# Shaping a minibinder against phosphoglycerate mutase

A proline sits in a surface loop of phosphoglycerate mutase from Parenemella sanctibonifatiensis, offering its rigid, nonpolar ring to a binding partner. Nearby lie a methionine, several smaller hydrophobic side chains and a strand with backbone available for hydrogen bonding. This is the site for our 69-residue minibinder.

Target sequence: MAVSFVRTLILLRHGKSSWTADTNDSDRPLASRGRLDAHNAGRSIKRHRLNPDLVVCSPTQRSKDTWECVADAGLEPQAVAYSTSVEHGPASELARDLVSTPGMVRCLMMVGHTPTMRDLIDQLARPDGDNPAWRKLGDRFPTGAFAVLTFDGGWEEWVGPTGQLALFEAPGRAAVTG

Starting binder: MSKYEVAFEVKFRLEELLGGPSRIVNIKQEDNAIVYIRDYKGDLWTVEVDMESLEIKKIVVEKRKKRRR

In the starting design, the binder's first helix sets Y4 against target L54, V56 and P102, and F8 against target Q78, A79, P102, M104 and V105. From the same helix, E5, K11 and F12 meet target P102, Q78 and M104, respectively. The binder's first strand pairs with the target's backbone through I24 and N26, while its I27 rests on target A81.

All structures and outcomes here are computed, so treat them as plausible predictions that no experiment has checked. Each variant makes substitutions in the parent, meaning the best binder so far.

## 1. Y to V at position 4

Y to V at position 4 likely disfavors complex formation, and by a wide predicted margin. In the parent, this tyrosine reaches from the first helix to target L54, V56 and P102. With valine, the binder has no reliable placement on the target, perhaps because so short a side chain cannot span that nonpolar patch. Y4 stays.

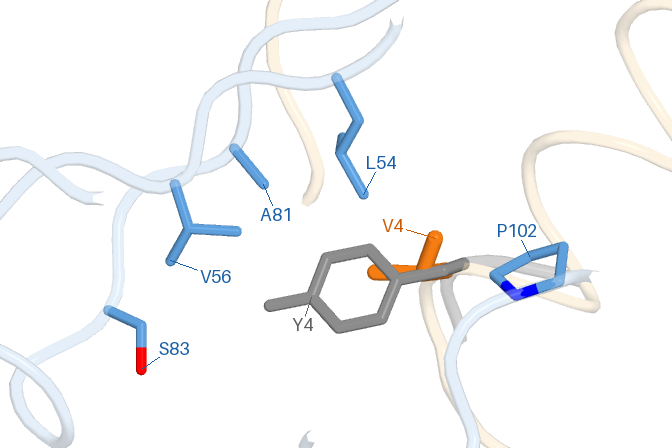
Y to V at position 4, with the old side chain in gray, the new one in orange and target L54, V56, A81, S83 and P102 in blue. Throughout, dashed lines are the polar contacts of just the one model drawn; the text follows the consensus of the predictions, so the two can differ.

## 2. E to S at position 5

Bottom line on E to S at position 5: improved predicted binding. The glutamate lies against target P102, whereas serine only grazes S100 and P102, and binder F12 loses its contact with target M104. Extra contact therefore cannot explain the gain, which may come from removing a charge beside a nonpolar ring. This variant becomes the parent.

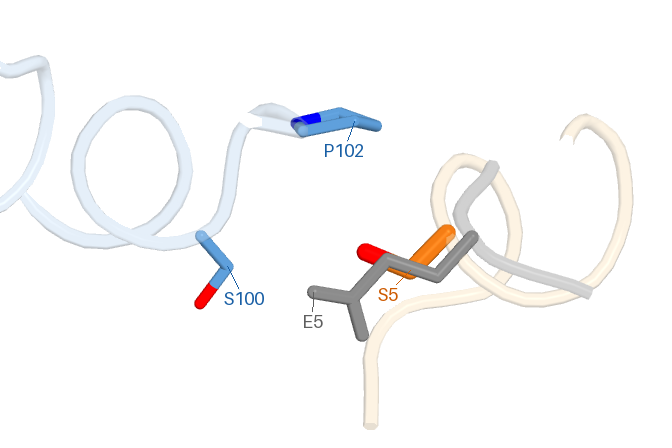
E to S at position 5, beside target S100 and P102.

## 3. A to G at position 7 and V to A at position 49

Computationally, the binder carrying A to G at position 7 and V to A at position 49 binds more favorably than the parent. Position 7 is in the first helix and position 49 in the third strand, and neither keeps contact with the target before or after.

Elsewhere, binder S2 now settles against target S100. Smaller side chains might let the fold adjust, but neither substitution can be credited alone. Both are carried forward.

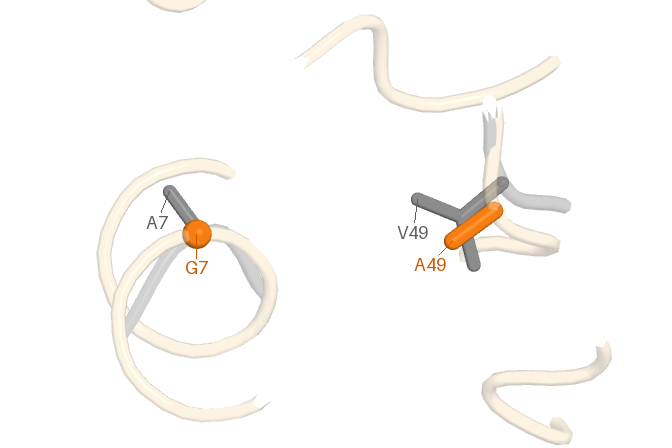
A to G at position 7 and V to A at position 49, with no target residue near enough to draw.

## 4. S to L at position 2 and I to W at position 27

Here's my read on S to L at position 2 with I to W at position 27: probably a large loss in predicted affinity. In the parent, the loop residue S2 hydrogen bonds to the backbone of target S100, and I27 touches target A81. Leucine has no hydroxyl to offer, and tryptophan adds considerable bulk. Either could explain why no convincing complex emerges, and both are dropped.

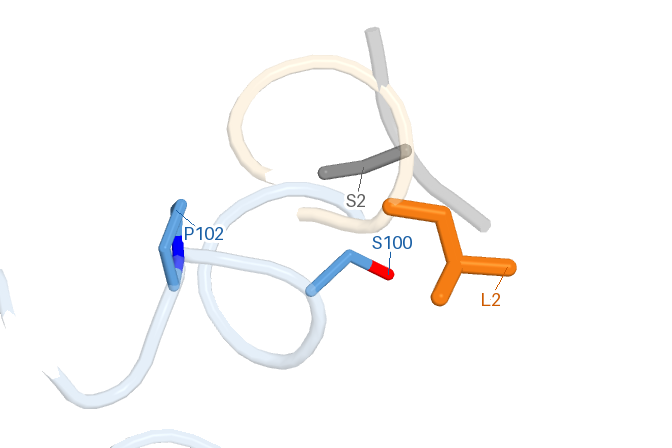
S to L at position 2 near target S100 and P102, with the variant laid onto the earlier design's pose.

## 5. I to W at position 27

Introduce I to W at position 27 alone and what you get is a steep decline in predicted binding. The binder again lacks a dependable pose, so tryptophan is enough to cause that, and the effect of leucine at position 2 remains unknown. Isoleucine fits against the small target A81, where a double ring may be too large to let the strands pair. The parent keeps I27.

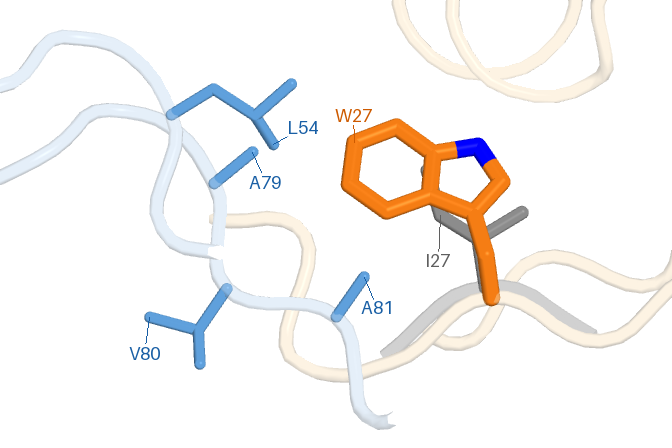
I to W at position 27, with target L54, A79, V80 and A81.

## 6. Y to F at position 4

Y to F at position 4 is predicted to disfavor complex formation. Phenylalanine touches target L54, V56 and P102 just as tyrosine does, so the contacts do not explain the loss. The missing hydroxyl may matter, perhaps by suiting a partly water-exposed edge of the patch. The setback is milder than with valine, suggesting that the ring does much of the work. Y4 is retained.

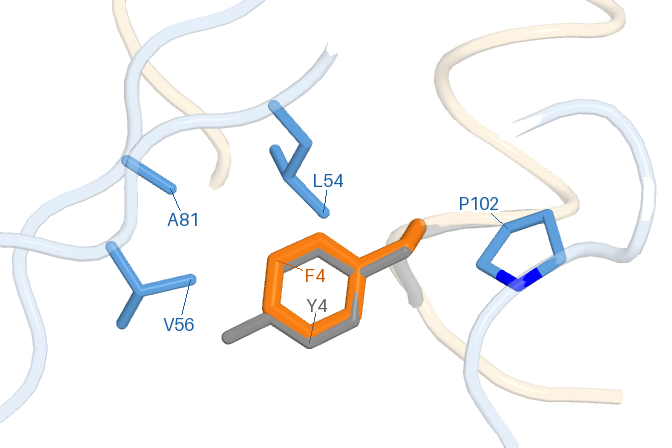
Y to F at position 4, with target L54, V56, A81 and P102.

## 7. Y to F at position 4 and I to Q at position 27

Bottom line on Y to F at position 4 with I to Q at position 27: much poorer predicted binding. The parent's contacts, Y4 on the nonpolar patch and I27 on target A81, give way to an uncertain placement. Phenylalanine alone costs less, so glutamine appears to add to the damage. Its polar amide is plausibly a poor partner for alanine's methyl group. Neither substitution is kept.

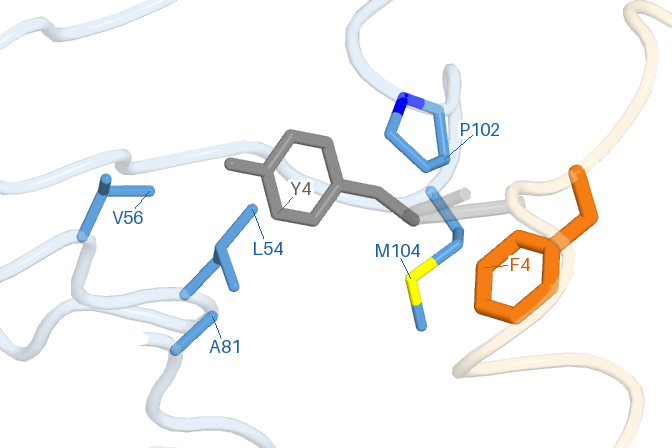
Y to F at position 4 near target L54, V56, A81, P102 and M104, with the variant laid onto the earlier design's pose.

## 8. S to V at position 5

Computationally, the binder carrying S to V at position 5 binds comparably to the parent. Valine sits more fully against target P102 than serine does, and binder K11 gains a hydrogen bond to target Q78, but binder S2 loses its packing against target S100. These shifts may cancel. Either small, uncharged residue seems acceptable here, and the parent keeps S5.

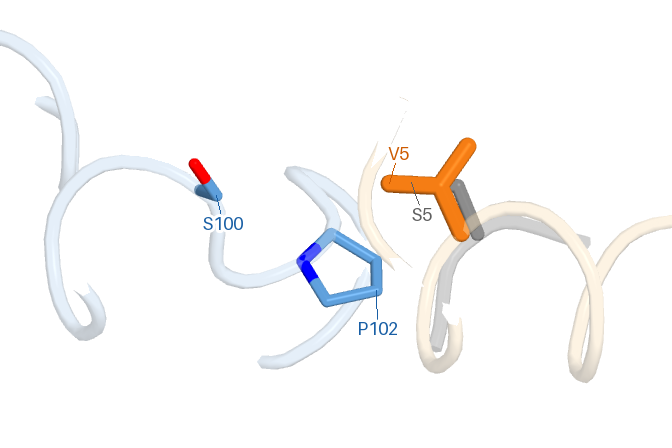
S to V at position 5, beside target S100 and P102.

## 9. N to I at position 26

My read on N to I at position 26: probably a large loss in modelled affinity. The parent's asparagine pairs backbone to backbone with target V80, lies against Y82 and hydrogen bonds to that tyrosine's backbone. Isoleucine has no side-chain amide to make the last of these, which may be why the variant finds no trustworthy pose. N26 stays.

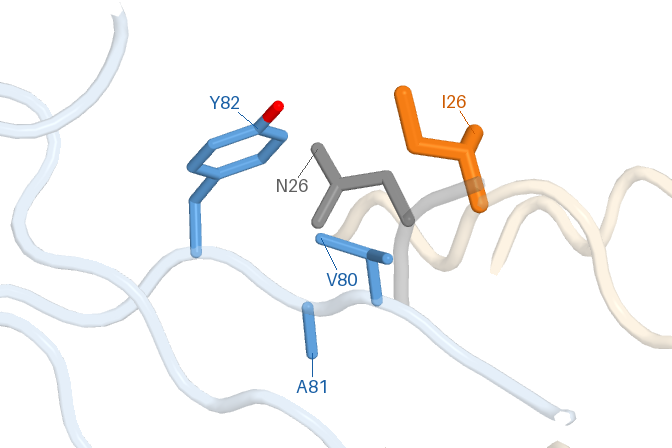
N to I at position 26, with target V80, A81 and Y82.

## 10. I to M at position 24

Introduce I to M at position 24 and predicted binding falls sharply. Methionine preserves the backbone hydrogen bonds to target Q78 and V80 and the contact with A79, though binder F8 loses touch with target Q78. That modest change hardly accounts for so large a drop. One possibility is that isoleucine, branched close to the backbone, steadies the strand better than flexible methionine. The parent is unchanged.

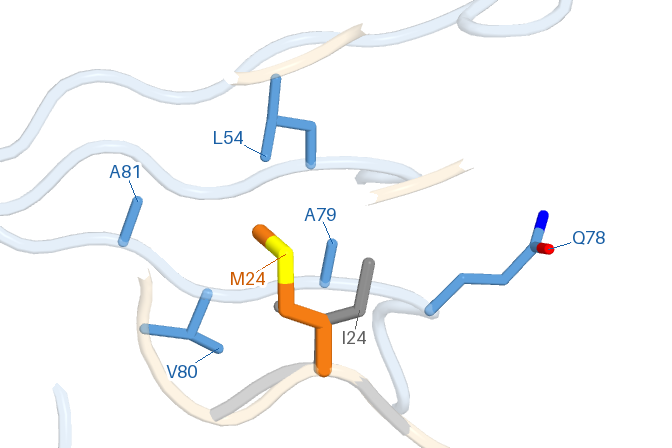
I to M at position 24, with target L54, Q78, A79, V80 and A81.

## 11. F to Y at position 12

F to Y at position 12 is expected to leave complex formation essentially unaffected. In the current parent, this helix residue is back against target M104, while tyrosine only brushes M104 and Q78. The position seems to lie at the rim of the interface, where an added hydroxyl could remain in water. F12 is retained.

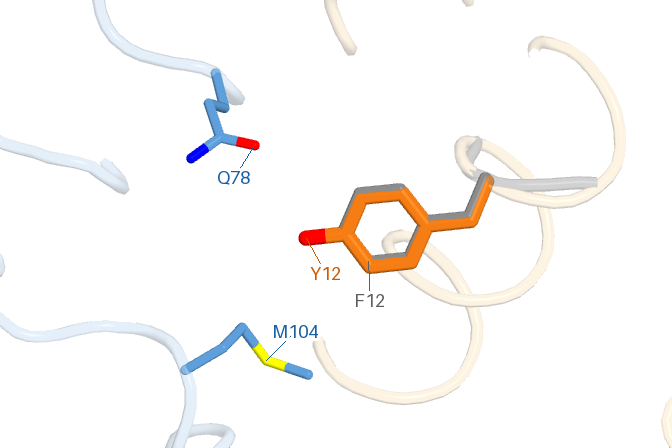
F to Y at position 12, near target Q78 and M104.

## 12. S to D at position 5 and F to A at position 8

Bottom line on S to D at position 5 with F to A at position 8: far poorer predicted binding. No well-defined complex remains. Alanine removes the ring that covers target Q78, A79, M104 and V105, while aspartate puts a charge where serine skims target S100 and P102. Losing the ring seems the likelier cause, but the effects are not separated. Both substitutions are discarded.

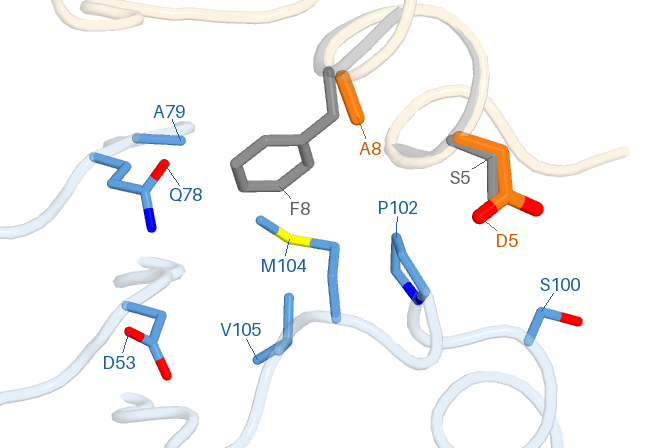
S to D at position 5 and F to A at position 8, laid onto the earlier design's pose, with target D53, Q78, A79, S100, P102, M104 and V105.

## 13. Y to I at position 4

Computationally, the binder carrying Y to I at position 4 binds far less favorably than the parent. Isoleucine reaches target L54 and P102 but misses V56. Binder S2 also loses its hydrogen bond and packing with target S100, and binder F8 parts from target Q78.

A new hydrogen bond from binder K3 to the backbone of target Y82 does not make up the difference. Hydrophobicity apparently cannot replace an aromatic ring's reach and shape, and Y4 stays.

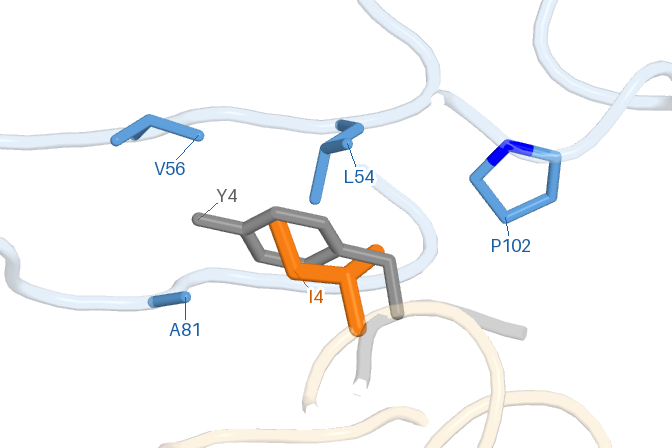
Y to I at position 4, with target L54, V56, A81 and P102.

## 14. K to R at position 11

Here's my read on K to R at position 11: probably a loss in computed affinity. Both side chains extend from the helix to lie against target Q78, and arginine adds a hydrogen bond to it. The contacts leave the loss unexplained, although exposed hydrogen bonds often earn little because water competes for them. The parent keeps K11.

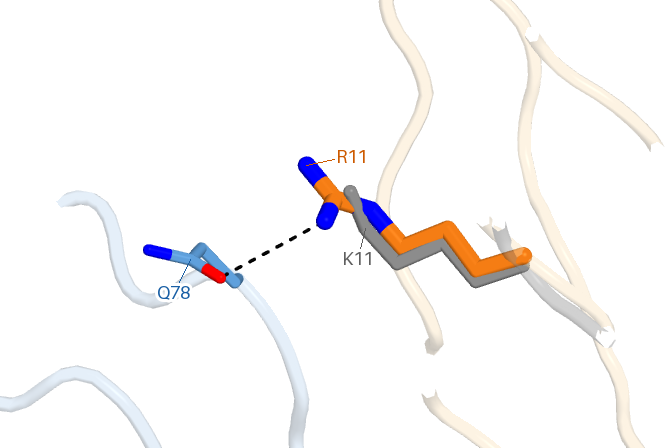
K to R at position 11, beside target Q78.

## 15. I to V at position 59

Introduce I to V at position 59 and what you get is an improvement in predicted binding. This position is in the binder's fourth strand, where neither residue makes lasting contact with the target. Trimming one carbon might ease packing within the binder, but the interface offers no direct explanation. This variant becomes the parent.

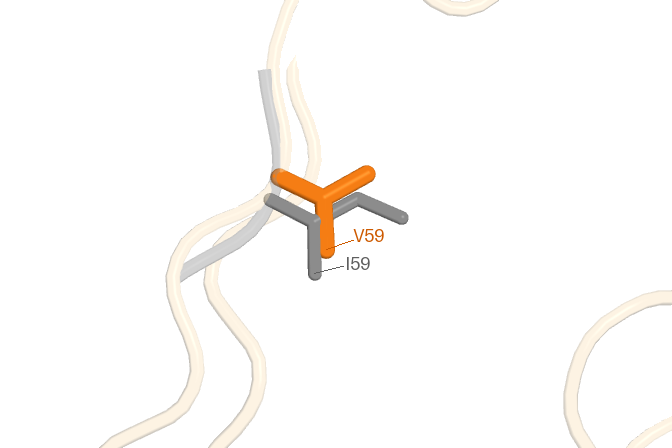
I to V at position 59, with no target residue near enough to draw.

## 16. Y to L at position 4 and I to V at position 24

Y to L at position 4 with I to V at position 24 is predicted to strongly disfavor complex formation. The binder can no longer be placed with confidence. Leucine removes the aromatic ring from target L54, V56 and P102, and valine shortens the side chain that meets target A79. The result fits the other losses at position 4, though either substitution could be responsible. Neither is carried forward.

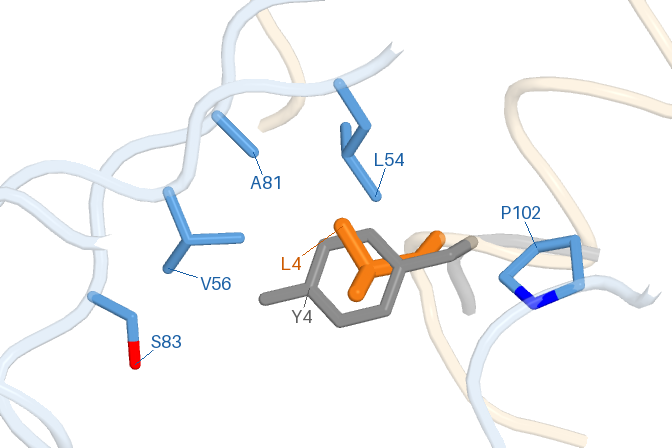
Y to L at position 4, with target L54, V56, A81, S83 and P102.

## 17. F to M at position 12

Bottom line on F to M at position 12: poorer predicted binding. In this parent, phenylalanine makes only glancing contact with target Q78 and M104, and methionine holds no consistent contact at all. Since tyrosine is tolerated, an aromatic ring may be useful here, possibly for supporting neighboring binder side chains. F12 stays.

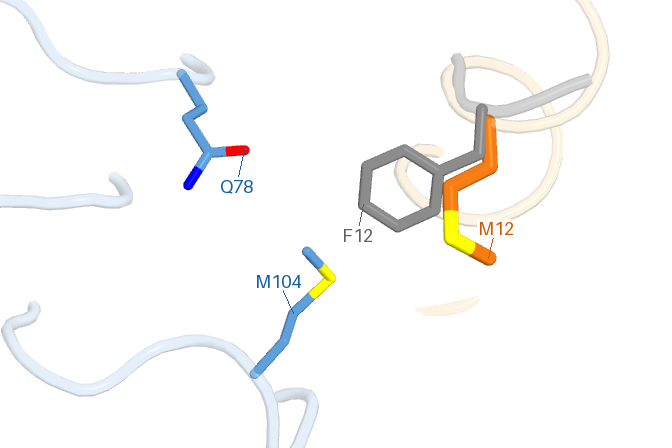
F to M at position 12, near target Q78 and M104.

## 18. R to K at position 68

Computationally, the binder carrying R to K at position 68 binds about as well as the parent. The substitution preserves a positive charge in the binder's tail, where neither side chain steadily engages the target, so there is little reason to expect a change. The parent keeps R68.

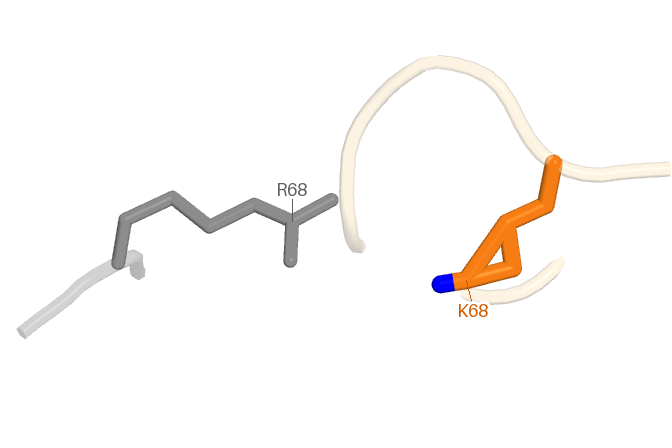
R to K at position 68, with the old binder laid onto the new pose and no target residue near enough to draw.

## The resulting design

The best design overall is variant 15: MSKYSVGFEVKFRLEELLGGPSRIVNIKQEDNAIVYIRDYKGDLWTVEADMESLEIKKVVVEKRKKRRR

It carries E to S at position 5, A to G at position 7, V to A at position 49 and I to V at position 59. Its predicted binding is far better than the starting design's, and its interface is modelled with confidence.

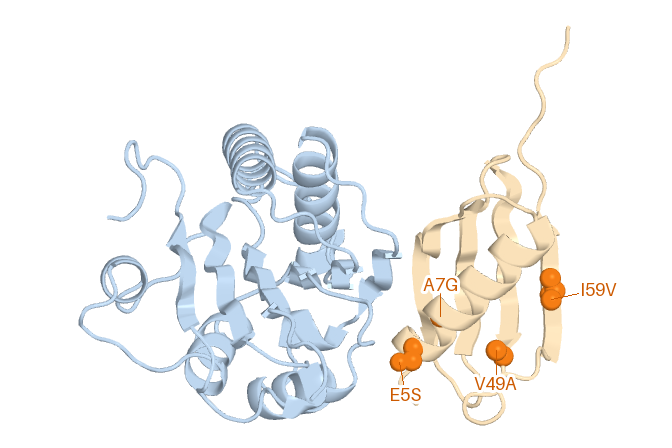
The whole final complex, with the target in pale blue, the binder in pale orange and side chains that differ from the start as orange spheres.

## What this target wants

The predictions favor a binder that combines an aromatic helix face with a paired strand. On the helix, tyrosine at position 4 spans target L54, V56 and P102; phenylalanine does worse, and valine or isoleucine far worse. Binder F8 covers target Q78, A79, P102, M104 and V105 and looks worth keeping, though it is never changed alone. Along the strand, the predictions favor isoleucine at position 24 against target A79, asparagine at 26 for its hydrogen bond to the backbone of target Y82, and isoleucine at 27 against target A81.

Around that core, the favored binder has serine at position 2 bonding to target S100, a small uncharged residue at 5, lysine over arginine at 11 and an aromatic ring at 12. The predicted gains come from smaller side chains at the rim or away from the interface. The changes to avoid are those that disturb the core: losing the ring at position 4, methionine at 24, isoleucine at 26, and a bulky or, probably, a polar side chain at 27.